Mutating a minibinder against a Myxococcaceae acetyltransferase

The target is an acetyltransferase from Myxococcaceae, or possibly one domain of it.

Target sequence: MGPNALSFYRTARRLRAAGVPLLPQVLSTLGERLHQTRLDLRAQLGEGVELGYGGIGVVVAPGVHVGPRTFLCQNVTLGERPDAPGVPRLGADVMVGAGAMVLGPVTVGDHAEIGANAVVTEDVPPGAVVAGVPARILRRKPLPPAPATV

Starting binder sequence: SSSRERRERAVRIMRRALERGKKSPPSPLAEIAKELIRIFIRAFSDPERAEELRAEARRVIERARGLNEEAYEALQDVLDLMFGLLRSLSQ

All structures and outcomes here are computed predictions, and none has been tested by experiment.

Problem 1. What happens when the binder's glutamate 73 is mutated to alanine?

Solution. The modelled interface stays about the same, so the starting design remains the running best. Glu73, in helix 4, only grazes target Arg14, as does alanine, suggesting that its charge contributes little.

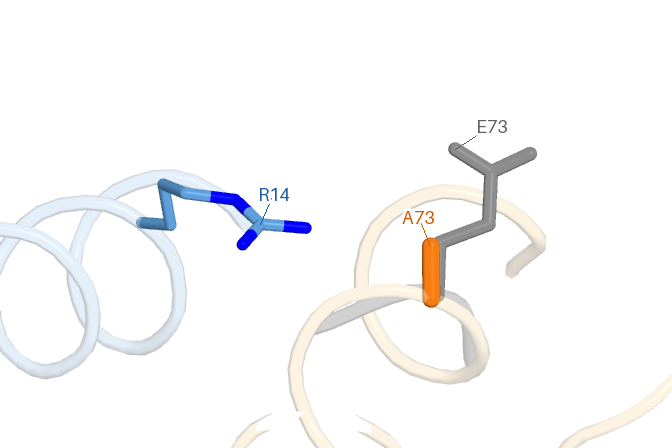
Glutamate 73 to alanine near target Arg14, with the old side chain gray, the new one orange and the target blue. Here and below, any dashes link polar atoms that lie close in one sampled model; a bond that most other predictions lack is treated as absent in the text.

Problem 2. How does mutating isoleucine 13 to valine fare?

Solution. The modelled interface holds steady, and the mutation is not kept. Despite being a carbon smaller, valine still rests against target Thr29 and Leu30 from helix 1.

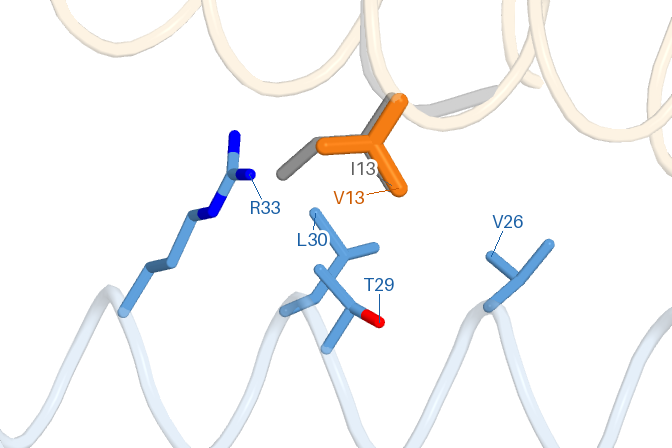
Isoleucine 13 to valine, with target Val26, Thr29, Leu30 and Arg33.

Problem 3. What follows from mutating glutamate 73 to lysine?

Solution. There is no real change in the modelled interface, and Glu73 stays. Lysine also just brushes target Arg14, apparently too lightly for the reversed charge to matter.

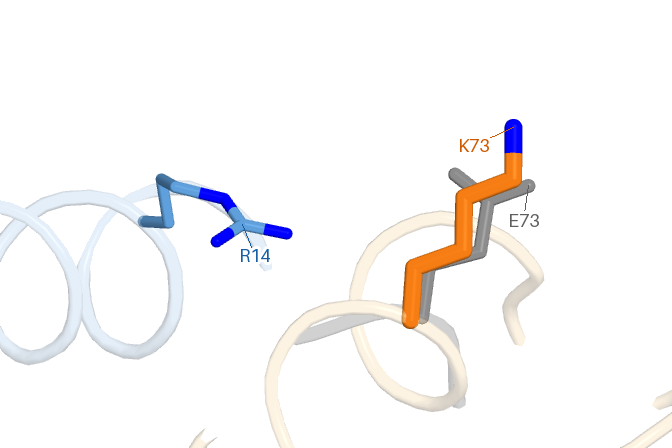
Glutamate 73 to lysine, with target Arg14.

Problem 4. What is the effect of glycine 84 to glutamine?

Solution. The modelled interface improves, and this variant becomes the running best. Gly84, in helix 4, scarcely reaches target Pro3, whereas glutamine lies against it. The added contact may explain the gain, as may glutamine's greater tendency to form a helix. Binder Arg9 also comes close to the like-charged target Arg33.

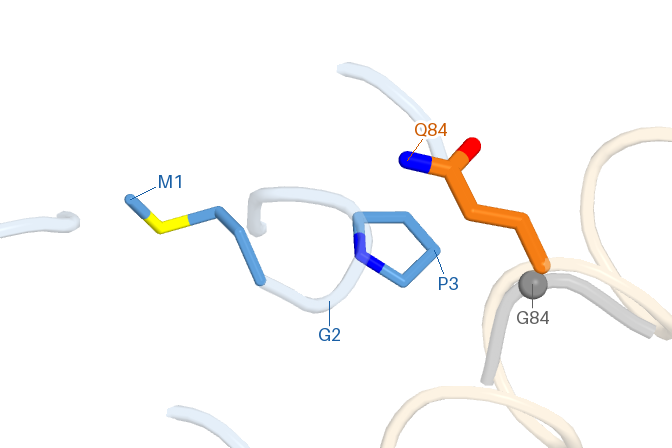
Glycine 84 to glutamine, with target Met1, Gly2 and Pro3.

Problem 5. How does a variant combining alanine 30 to tyrosine, alanine 33 to methionine and glutamine 84 to tryptophan fare?

Solution. The modelled interface deteriorates sharply, and the variant is dropped. In helix 2, Tyr30 presses on target Pro21 and Leu22, where alanine only skimmed Pro21. Met33 adds target Val20, Pro21 and Leu22 to alanine's contact with Leu23, while Trp84 spreads beyond target Pro3 to Gly2, Phe8 and Leu34. However, binder Lys34, Leu81 and Leu85 lose target Leu22, Leu27 and Pro3, respectively. The added bulk may displace existing packing, though no single mutation can be blamed.

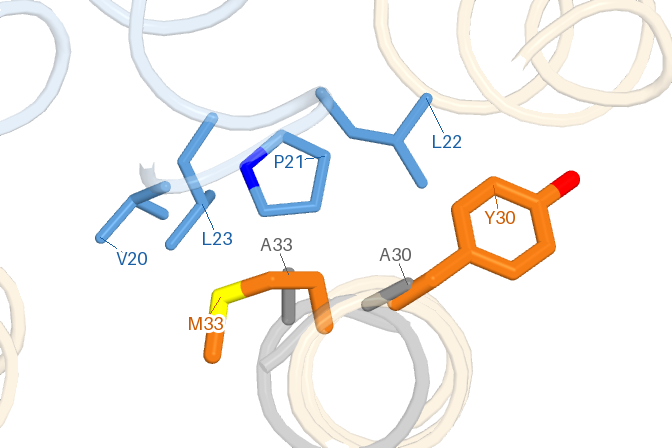
Alanine 33 to methionine and alanine 30 to tyrosine, with target Val20, Pro21, Leu22 and Leu23.

Problem 6. What does isoleucine 13 to aspartate do?

Solution. The modelled interface deteriorates, so Ile13 stays. In the running best it contacts target Thr29, Leu30 and Arg33. Aspartate forms a salt bridge with that arginine but gives up the leucine, and nearby packing shifts. The bridge probably cannot repay the cost of placing a charge beside a nonpolar patch.

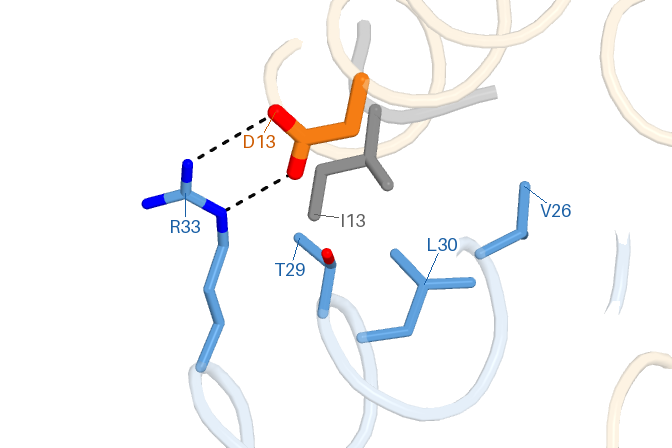
Isoleucine 13 to aspartate, with target Val26, Thr29, Leu30 and Arg33.

Problem 7. What comes of combining arginine 20 to glutamate, glutamate 73 to methionine and leucine 85 to tyrosine?

Solution. With these mutations the modelled interface deteriorates, and none is kept. Position 20, in helix 1, loses its faint contact with target Gln25, and Met73 remains at the edge of target Arg14. In helix 4, Tyr85 retains leucine's contacts with target Pro3, Phe8 and Leu34 and adds Leu30. Its large, polar-tipped ring may fit this nonpolar site poorly, but its effect is not isolated.

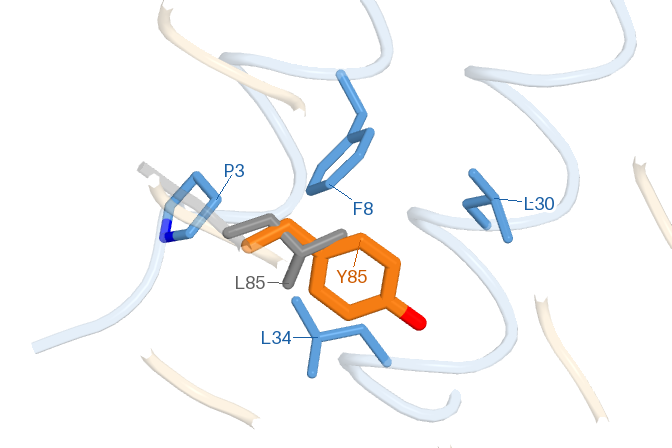
Leucine 85 to tyrosine, with target Pro3, Phe8, Leu30 and Leu34.

Problem 8. How does the design respond to alanine 71 to valine?

Solution. Its modelled interface deteriorates, and alanine is retained. Ala71, in helix 4, lightly touches target Ala18 and Val20. Valine sits more firmly on Val20, but binder Asn68 loses its hydrogen bond to the backbone of target Ala18, and binder Leu81 loses target Thr11. The branched side chain may wedge the surfaces apart.

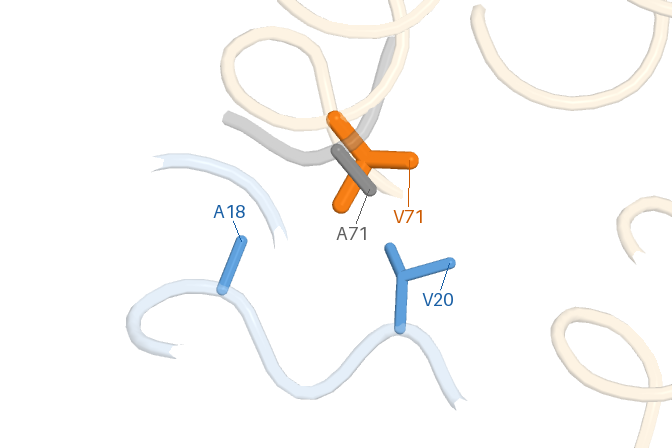
Alanine 71 to valine, with target Ala18 and Val20.

Problem 9. What happens on mutating leucine 81 to tryptophan?

Solution. The modelled interface deteriorates greatly, and the mutation is discarded. From helix 4, Leu81 nestles among target Pro3, Ser7, Phe8, Thr11 and Leu27. Tryptophan loses Ser7 and Thr11 from that set, while binder Met82 parts from target Leu27 and binder Leu85 from target Phe8. The site seems too tight for the double ring.

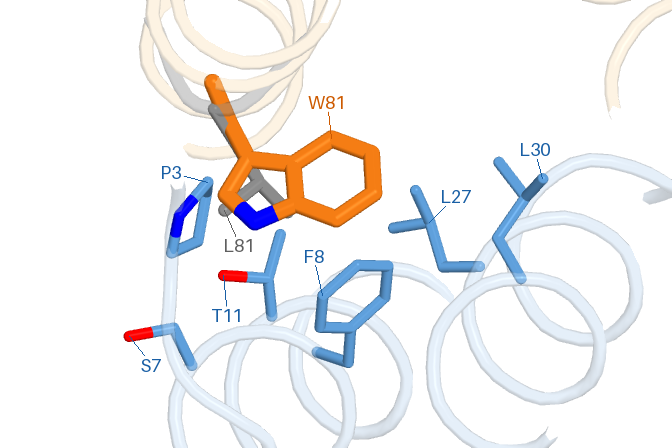
Leucine 81 to tryptophan, with target Pro3, Ser7, Phe8, Thr11, Leu27 and Leu30.

Problem 10. What is the joint effect of alanine 10 to leucine, leucine 29 to phenylalanine and leucine 85 to phenylalanine?

Solution. The modelled interface deteriorates steeply, so the running best stands. Binder Leu10, in helix 1, firms up a light contact with target Leu30, which binder Phe85 now reaches too. In helix 2, Phe29 settles on target Val20, where leucine skimmed the stretch from Ala18 to Pro21. The hydrogen bond from binder Asn68 disappears, and binder Leu81 loses target Leu27. Crowding is plausible, but the mutations cannot be judged separately.

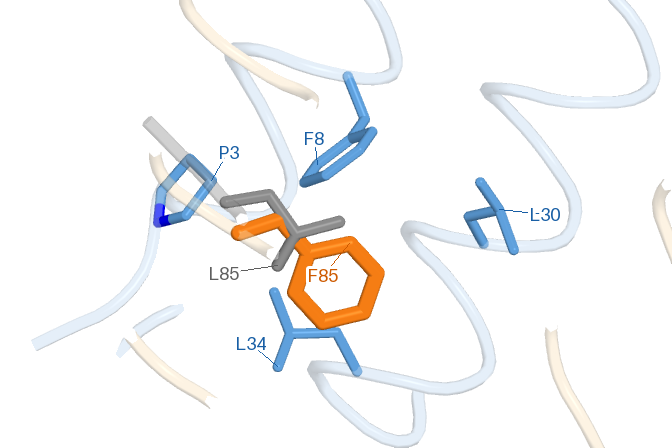
Leucine 85 to phenylalanine, with target Pro3, Phe8, Leu30 and Leu34.

Problem 11. How does isoleucine 13 to phenylalanine compare with the running best?

Solution. The modelled interface comes out about level, and the mutation is not adopted. The ring keeps target Thr29, Leu30 and Arg33 and adds Val26. This site appears to accept extra nonpolar bulk without rewarding it.

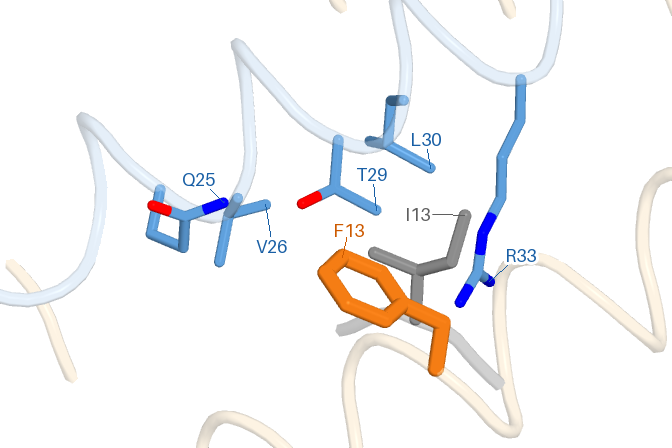
Isoleucine 13 to phenylalanine, with target Gln25, Val26, Thr29, Leu30 and Arg33.

Problem 12. What comes of combining isoleucine 13 to valine, valine 78 to alanine and serine 88 to tyrosine?

Solution. The modelled interface improves, and all three mutations join Gln84 in the running best. In helix 4, Ser88 hardly reached target Met1 and Gly2, whereas tyrosine lies against both and against target Leu34. Ala78, in the same helix, loosens valine's contact with target Leu15, and Val13 lets go of target Arg33.

Elsewhere, binder Phe40 gains target Leu23 and binder Leu85 gains target Leu30. Binder Leu81 loses target Thr11 and Leu27, and binder Arg9 is no longer close to target Arg33. Val13 alone made little difference earlier, so the gain may come from the reach of Tyr88, the room left by Ala78 or the combination.

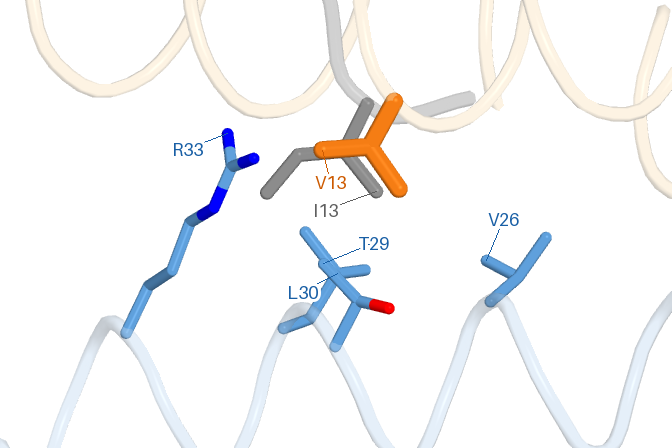
Isoleucine 13 to valine in the combined variant, with target Val26, Thr29, Leu30 and Arg33.

Problem 13. What happens with alanine 17 to lysine, arginine 20 to phenylalanine and leucine 36 to asparagine?

Solution. The modelled interface is much as before, and none is carried forward. In helix 1, Lys17 leans on target Gln25 and Val26, where alanine grazed Leu22 and Val26. Position 20 has no lasting contact with either side chain, and Asn36, in helix 2, loses a faint touch on target Leu23. These changes may be minor or may cancel.

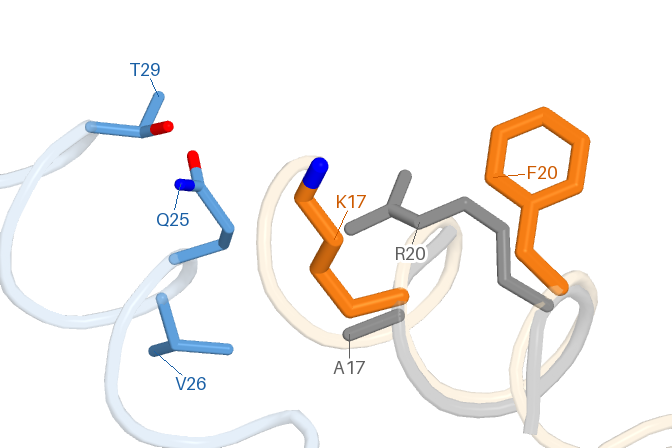
Alanine 17 to lysine and arginine 20 to phenylalanine, with target Gln25, Val26 and Thr29.

Problem 14. What does glutamate 73 to aspartate do?

Solution. It leaves the modelled interface essentially unchanged and is not kept. Like every residue tried here, aspartate makes only glancing contact with target Arg14.

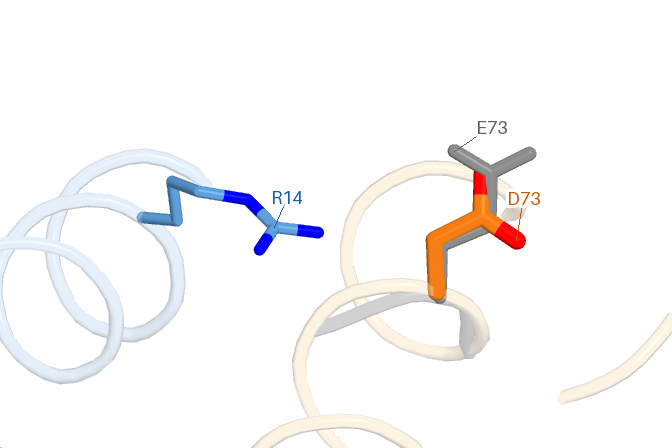
Glutamate 73 to aspartate, with target Arg14.

Problem 15. How does a variant with alanine 17 to methionine, alanine 30 to tyrosine and lysine 34 to arginine fare?

Solution. The modelled interface is about equal to that of the running best, which stays. Met17 reaches target Leu22, Gln25 and Val26 more fully than alanine, and Tyr30 adds target Leu22 to its position's contact with Pro21. In helix 2, Arg34 only brushes target Leu22, on which lysine rested. Tyr30 is tolerated in this setting, which hints that it was not the sole cause of the loss in variant 5.

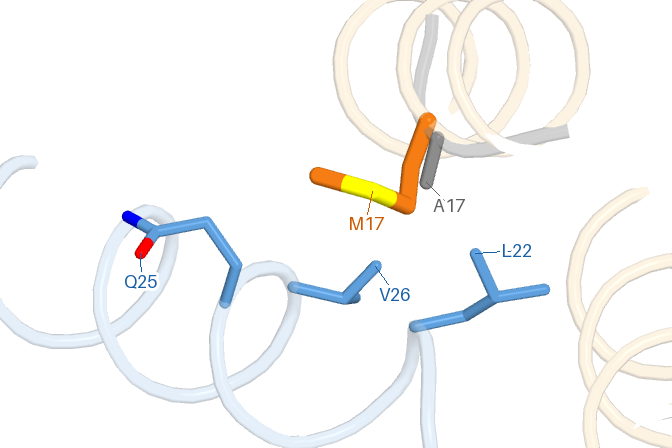
Alanine 17 to methionine, with target Leu22, Gln25 and Val26.

Problem 16. What is the effect of lysine 34 to glutamate?

Solution. The modelled interface holds level, and Lys34 stays. Both side chains lie against target Leu22, so the contact probably depends on their carbon stems more than their charge.

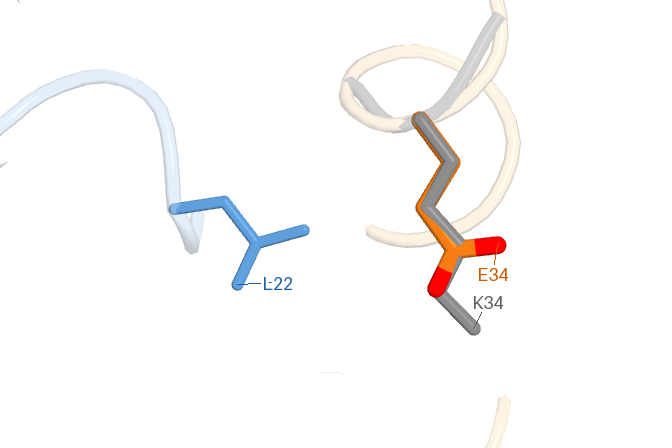
Lysine 34 to glutamate, with target Leu22.

The best design overall is variant 12, carrying isoleucine 13 to valine, valine 78 to alanine, glycine 84 to glutamine and serine 88 to tyrosine. Its modelled interface improves greatly on the start and is predicted with confidence.

Final binder sequence: SSSRERRERAVRVMRRALERGKKSPPSPLAEIAKELIRIFIRAFSDPERAEELRAEARRVIERARGLNEEAYEALQDALDLMFQLLRYLSQ

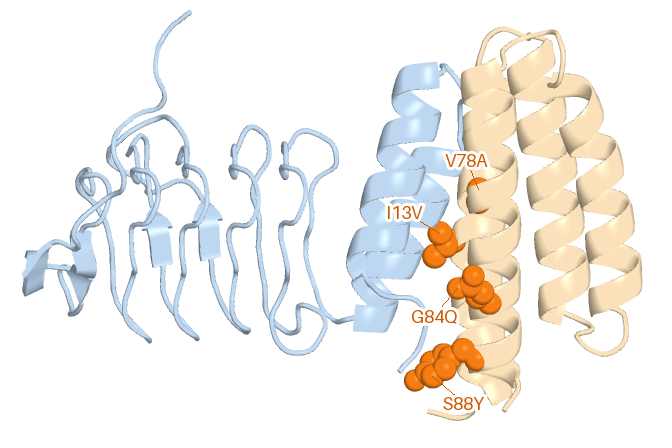
The final complex, with the target pale blue, the binder pale orange and side chains that differ from the start as orange spheres.

The predictions favor a largely nonpolar, closely fitted binding face. In binder helix 4, Ala74 and Leu75 cover target Leu15, while binder Leu81, Met82 and Leu85 meet the target surface around Phe8, Leu27, Leu30 and Leu34. Binder helix 2 lays Ala30, Ala33, Lys34, Ile37 and Phe40 along target Pro21 to Leu23. The polar links are a salt bridge from binder Asp77 to target Arg14 and a hydrogen bond from the binder's loop residue Asn68 to the backbone of target Ala18.

They also favor reaching toward the start of the target chain, with glutamine at binder position 84 and, as part of a combination with Val13 and Ala78, tyrosine at 88. Binder position 13 accepts nonpolar side chains of several sizes, while 34 and 73 tolerate either charge. The choices to avoid are aspartate at 13, valine at 71 and tryptophan at 81. Aromatic rings at 85, and Met33 paired with Trp84, are also suspect, though they appear only alongside other mutations.